A nanobody against a pyridoxamine 5'-phosphate oxidase N-terminal domain-containing protein

Target sequence: MKTGEHIIEFIKKQKVAFIASVDEDGFPNIKAMFAPRRIEGNCFYFSTNTSAMRSRQFMKNPKASIYFFSKGRFKYEGIMLTGTMEVLQDDKTKREIWRTGDTMYYKQGVTDPDYCVLKFTAIKGRYYCDLKTESFDIEDLKW

Starting nanobody: EVQLVESGGGVVQPGGSLRLSCVASRIISKISFMAWYRQTPGNQRDWLATIYGGGTKYYADSVKGRFTVSRDNAKNTVYLQMNSLRPEDTALYYCRDVIYDYWGQGTLVTVSS

The predicted pose of the binder on its target:
């Protein structure tokens, strides 16, 4: 059984996350995003626009997956985490996730209404390495 | 498995108010993502509002400012306060536990003069 520390170490090496959401018709949608800005246990925090299609989808349906992979010359490694996505706009969360460079994108700074935080809470996952796979529940991981 | 039971529907005049309730019959978890929908005959169910376990709320543009979702976790109940009702709000109203995809049977709201 993989430990939570091993999973987090792999994830922290990745610069891009793929996020899946559910649209109004029940179809999966997938978008690439920058890696999580903060990881606490099984919670992963991203910044994005409140007006973005993915944010609006998560406001209606929190079901989500996030995916990370590493592609080397001779090795493929990936992990999918399944869980829920919350769209958060509270001042405390926004300030905790905010980075100084974000002022380029948000004219009102950290209080900009179009700045929000996506909080992903992982429930289970699937690890893939060179054609081998392993499924796990987050509760079963040792941290 | 959760059963959801909506109540509080009825007939009101335009401009009136109603408060809908949705009671979960079994305690599964305090972290439910609960939503309200409505449906007119021949149409898809329309999303109206959501409330997270922590109390964060989101609304469809068509009801923002007129409807308020709230929850009482001790009672396993979610509410939809509907104000300034219009004839186009006439519909069958459902609550949903979105995580487990459970729906109630619906409660009818009729807004007519």
């Amino acid at each position: 059984m993989k430990t939570g520390e091993h999973i987090i170490e792999f994830i922290k090496k990745q610069k891009v996350a793929f996020i899946a959401s559910v649209d109004e018709d029940g179809f999966p949608n997938i978008k690439a995003m920058f890696a999580p800005r903060r990881i606490e246990g099984n919670c992963f925090y991203f910044s994005t626009n409140t007006s973005a299609m993915r944010s609006r989808q998560f406001m209606k349906n929190p079901k989500a997956s996030i995916y990370f992979f590493s592609k080397g010359r001779f090795k493929y490694e990936g992990i999918m985490l399944t869980g829920t996505m919350e769209v958060l706009q509270d001042d405390k969360t926004k300030r905790e996730i905010w980075r100084t460079g974000d002022t380029m994108y948000y004219k009102q700074g950290v209080t900009d209404p179009d700045y929000c935080v996506l909080k992903f809470t992982a429930i289970k996952g699937r690890y893939y390495c060179d054609l081998k796979t392993e499924s796990f529940d987050i509760e079963d991981l040792k941290w | 498995e959760v059963q959801l039971v909506e109540s509080g529907g009825g007939v009101v005049q335009p401009g009136g108010s109603l408060r809908l309730s949705c009671v979960a019959s079994r305690i599964i978890s305090k972290i439910s993502f609960m939503a309200w929908y409505r449906q007119t005959p021949g149409n898809q169910r329309d999303w109206l509002a959501t409330i997270y376990g922590g109390g964060t709320k989101y609304y469809a543009d068509s009801v923002k400012g007129r409807f308020t979702v709230s929850r009482d976790n001790a009672k396993n109940t979610v509410y939809l306060q509907m104000n300034s009702l219009r004839p186009e709000d006439t519909a069958l109203y459902y609550c949903r536990d979105v995580i487990y995809d459970y729906w109630g049977q619906g409660t009818l709201v009729t807004v007519s003069s």

The target site comprises helical M59 and K60, loop residue P62, and strand residues K63 and T84 through L88. Both chains are numbered sequentially, without antibody conventions, and all substitutions are in the nanobody. Structures and outcomes here are computed, so they are plausible but have not been checked by experiment. Each design is built on, and compared with, the running best.

1. What does V98N do in CDR3, where valine rests against the target's N61 and P62? Predicted affinity is lower, and the starting design stays. No reliable pose emerges; a polar amide probably suits the proline ring less than a hydrocarbon does.

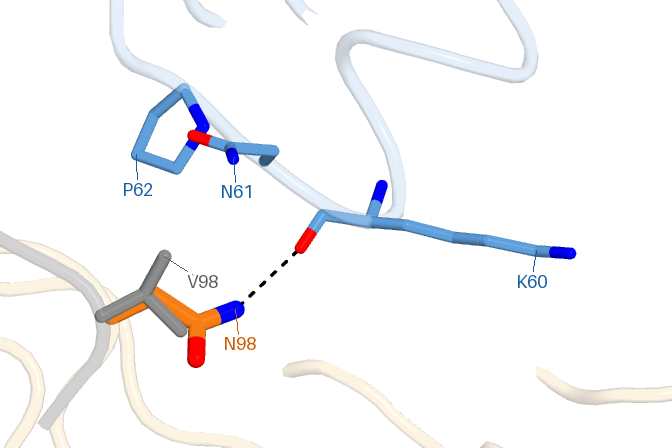
V98N beside target K60, N61 and P62, with the old side chain gray, the new one orange and target residues blue. Dashes in these pictures mark polar contacts in a single prediction; the text goes by what most predictions agree on, which may be fewer bonds.

2. How do S32N and Y52R fare, when CDR1's S32 has no steady contact and CDR2's Y52 packs against target E86 and hydrogen-bonds to V87's backbone? The predicted effect is positive, and both are kept. R52 still touches E86, perhaps helped by their opposite charges, and bonds to M85's backbone, while N32 makes no lasting contact. Nanobody Y58 loses a bond to target Q89, and V98 leaves P62.

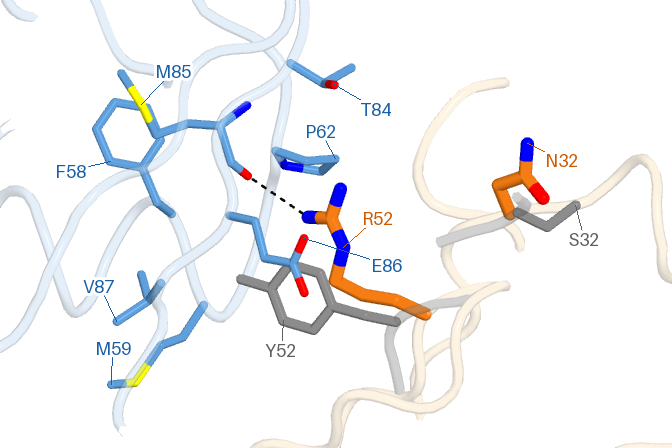
Y52R and S32N with target T84, M85, E86 and V87.

3. What about F33W with T56N, where CDR1's F33 lies against target K60 and P62 and CDR2's T56 hydrogen-bonds to E86? This design is predicted to bind far more weakly and has no dependable pose. Tryptophan may be too bulky, or asparagine may misplace the bond.

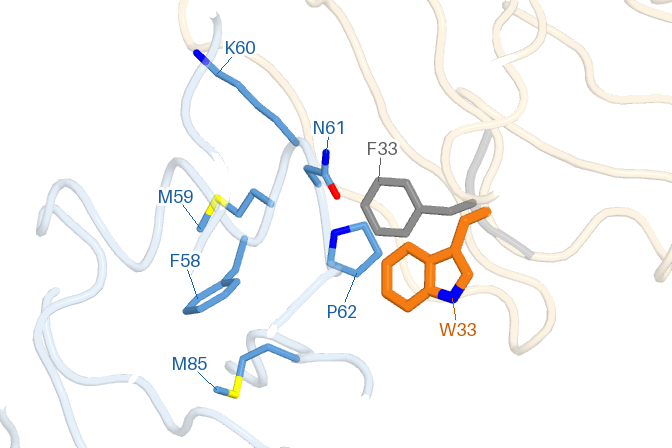
F33W near target M59, K60, N61 and P62.

4. And if those same contacts are altered by F33T and T56F? Predicted affinity is again much lower, with the placement unresolved. Threonine offers less packing surface and phenylalanine cannot donate that hydrogen bond, so either could be responsible.

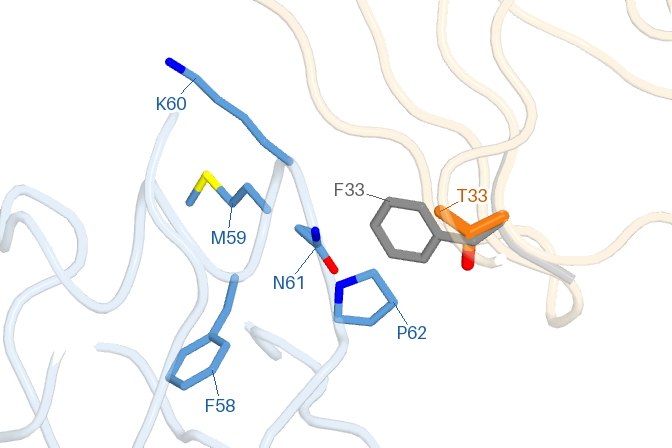
F33T near target M59, K60, N61 and P62.

5. What follows from F33L and T50L, given F33's packing on target K60 and P62 and the bond from CDR2's T50 to M59's backbone? The predicted effect is strongly negative. No convincing pose forms, possibly because the leucines supply neither a flat ring nor a hydroxyl.

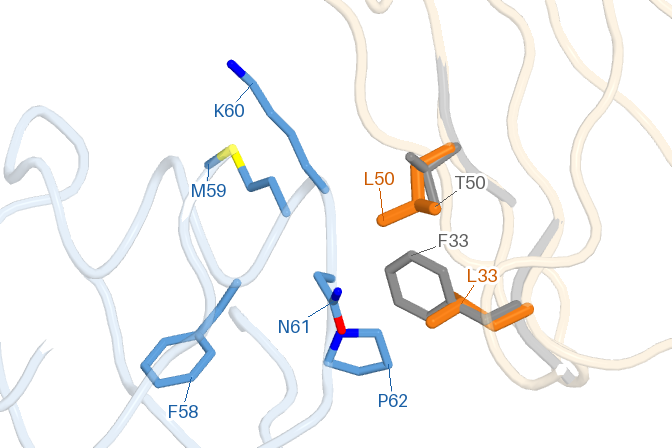
F33L and T50L laid onto the earlier design's pose, near target M59, K60 and P62.

6. How do R52T and D101N compare, when R52 touches target E86 and bonds to M85's backbone, and CDR3's D101 has no regular partner? The design is predicted to bind more tightly and becomes the running best. T52 both packs against E86 and hydrogen-bonds to it, suggesting that a short hydroxyl side chain suits this carboxylate. N101 has no partner either, but may share the credit.

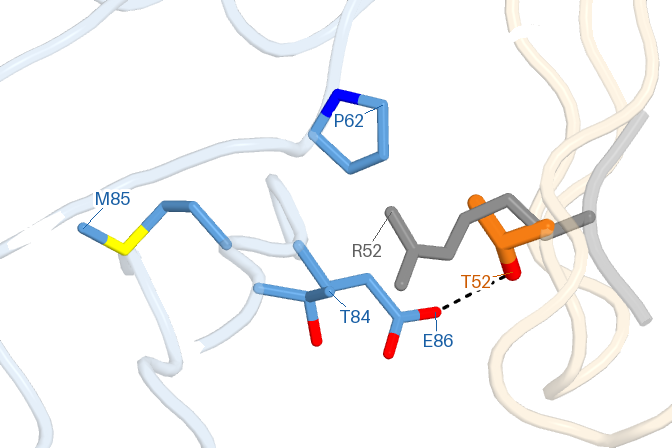
R52T with target P62, T84, M85 and E86.

7. Does I31L matter, at a CDR1 position with no steady hold on the target? Predicted affinity is higher, so it is carried forward. L31 gains no contact, leaving the improvement unexplained by the interface.

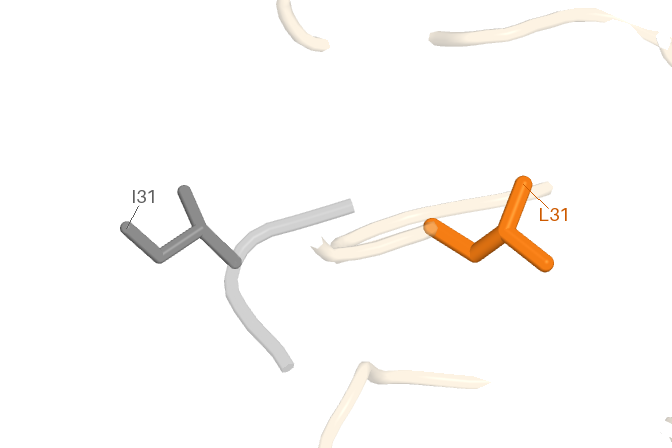
I31L, with the old binder laid onto the new pose and no target residue close enough to draw.

8. What happens with F33W and I99R, now that F33 spans target M59 through P62, while CDR3's I99 touches P62 and bonds through its backbone to K63? Binding is predicted to be far weaker, without a settled pose. Tryptophan may crowd the site, and arginine may be repelled by the target's lysines.

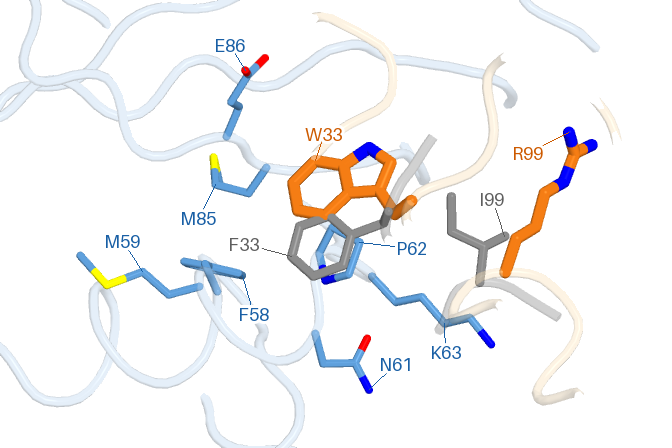
F33W and I99R near target M59, N61, P62 and K63.

9. Where do F33R and T56L lead, replacing the ring on target M59 through P62 and the hydroxyl bonded to E86? They lead to much lower predicted affinity and an uncertain placement. Likely costs are a positive charge near target K60 and the missing hydroxyl.

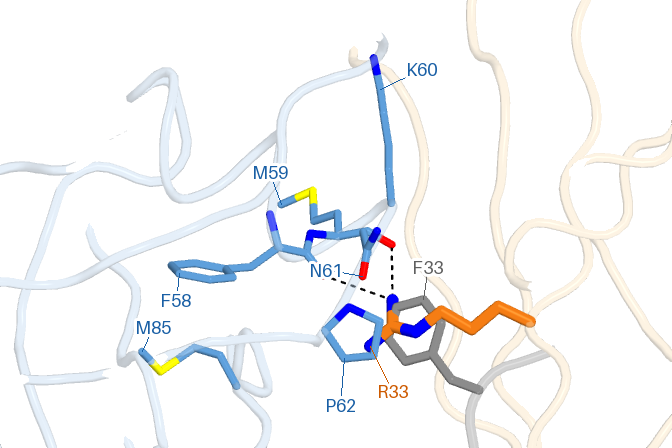
F33R near target M59, K60, N61 and P62.

10. What comes of Y58L and I99G, when CDR2's Y58 packs against target M59 and V87 and bonds to V87's backbone, and I99 contacts P62 and K63? The predicted effect is sharply negative, and no trustworthy pose results. Leucine lacks tyrosine's ring and hydroxyl, while glycine removes packing and may loosen CDR3.

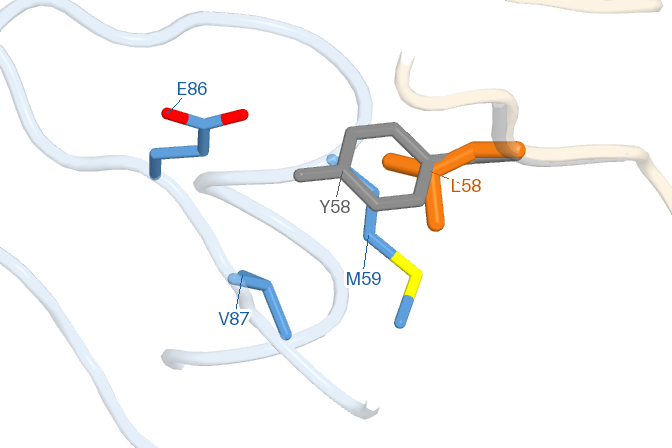
Y58L laid onto the earlier design's pose, with target M59, E86 and V87.

11. How does V98I perform, with valine currently touching target N61 and P62? It is predicted to bind more weakly and is dropped. I98 retains only P62, and nanobody F33 trades target M59 and K60 for T84. The larger side chain, still branched near the backbone, may fit awkwardly.

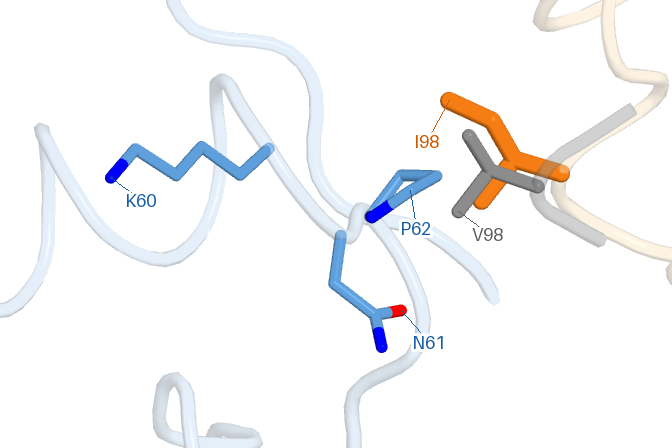
V98I beside target K60, N61 and P62.

12. What does Y58E do to the tyrosine's hold on target M59 and V87? Predicted affinity falls steeply, with no credible pose. This lone substitution implicates Y58 directly: glutamate probably cannot cover those nonpolar side chains, and its carboxylate cannot donate a hydrogen bond.

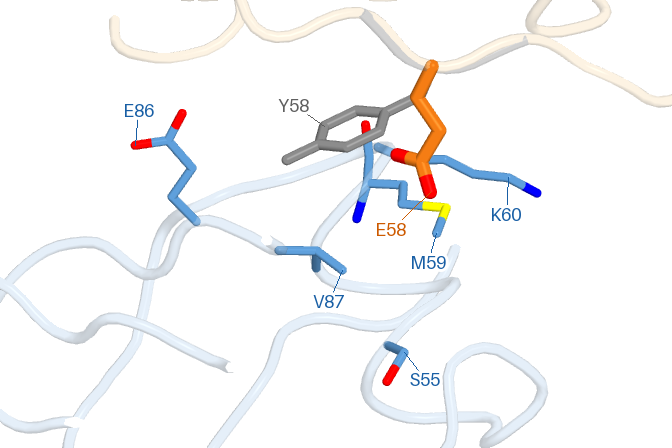
Y58E laid onto the earlier design's pose, with target M59, E86 and V87.

13. What about F33Y and I99L, where F33 covers target M59 through P62 and I99 meets P62 and K63? The design is predicted to bind much more weakly. L99 keeps the backbone bond and packs on both residues, but Y33 reaches only P62. The added hydroxyl may displace the ring, though neither substitution is isolated.

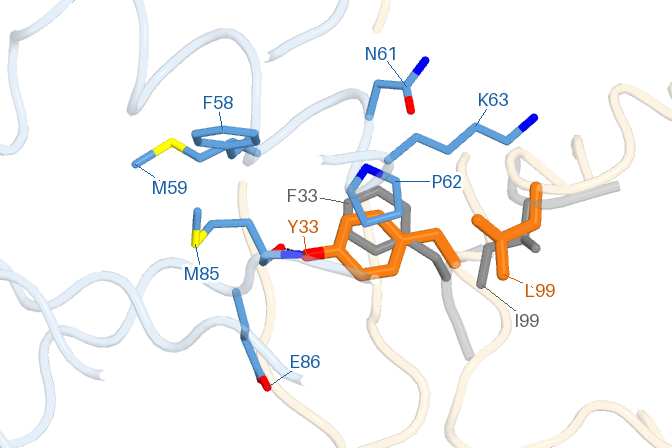
F33Y and I99L near target M59, N61, P62 and K63.

14. How do T52S and I99S fare, given T52's packing and bond at target E86 and I99's contacts with P62 and K63? Their predicted effect is heavily negative. S52 only grazes E86, S99 keeps just the backbone bond, and nanobody F33 loses target M59 and K60. Serines may simply fill too little space.

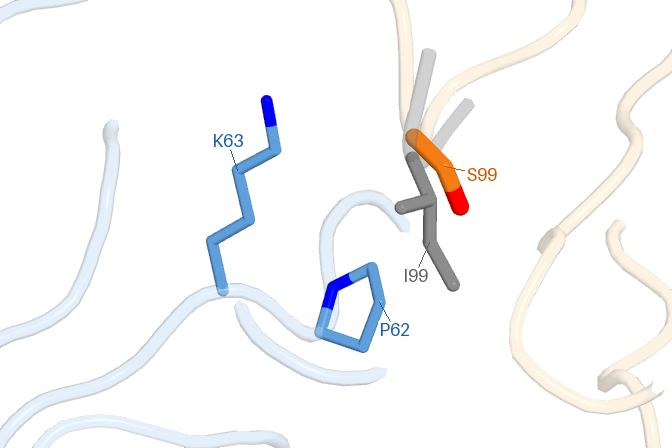
I99S with target P62 and K63.

15. What results from V98L and Y100R in CDR3, where V98 touches target N61 and P62 and Y100 has no consistent contact? Predicted affinity is higher, making this the running best. L98 packs on P62, R100 finds no steady partner, and nanobody F33 exchanges target M59 and K60 for T84. V98I produced the same shifts with the opposite outcome, so they cannot explain the gain; leucine's shape or an indirect effect of arginine might.

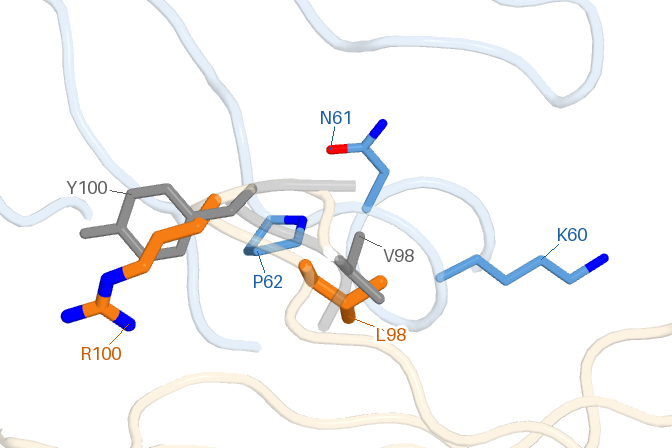
V98L and Y100R with target K60, N61 and P62.

16. What do T56I and I99P do, when T56 bonds to target E86 and I99's backbone bonds to K63? Binding is predicted to be far weaker, with no reliable pose. Isoleucine has no hydroxyl and proline no backbone NH, so both bonds may be lost.

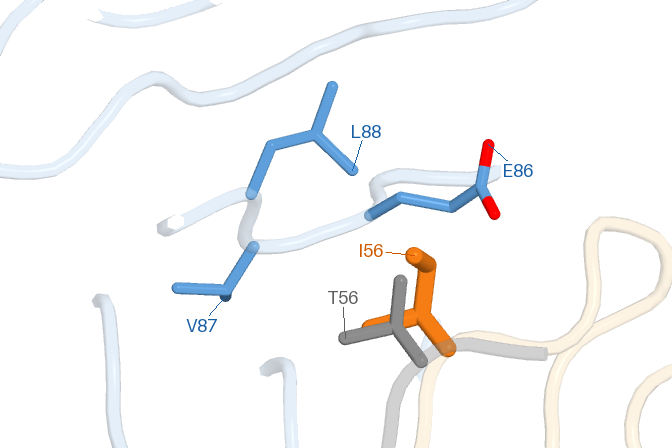
T56I with target E86, V87 and L88.

The best design overall is design 15, carrying I31L, S32N, Y52T, V98L, Y100R and D101N. It is predicted to bind far more tightly than the start, with moderate confidence in its interface.

Final nanobody: EVQLVESGGGVVQPGGSLRLSCVASRIISKLNFMAWYRQTPGNQRDWLATITGGGTKYYADSVKGRFTVSRDNAKNTVYLQMNSLRPEDTALYYCRDLIRNYWGQGTLVTVSS

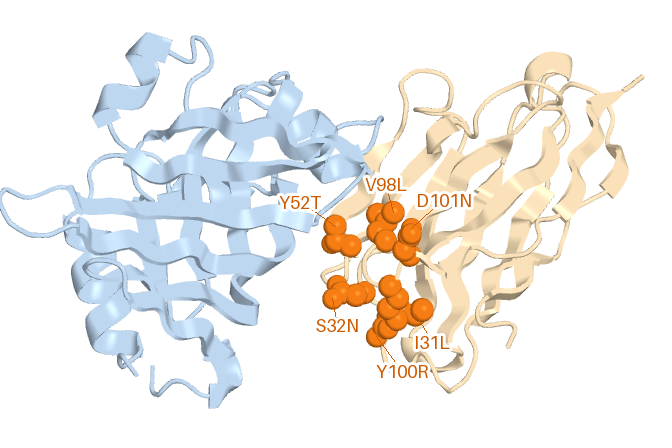
The whole final complex, with the target pale blue, the binder pale orange and side chains that differ from the start as orange spheres.

For this target, the predictions favor nonpolar packing around P62 alongside well-placed hydrogen bonds. On the binder, that means phenylalanine at 33 against target P62 and T84, leucine at 98 against P62, and tyrosine at 58 across M59 and V87. Framework W47 rests on target K60, though it was never varied. Threonines suit 50, bonding to M59's backbone, and 52 and 56, bonding to E86, while I99 supplies a backbone bond to K63. Binder L31, N32, R100 and N101 accompany predicted gains without steady contacts.

The predictions disfavor glutamate at 58 and asparagine or isoleucine at 98. Every design replacing F33, T50, T56 or I99 also has much lower predicted affinity, although those substitutions always came in pairs, leaving each one's cost uncertain.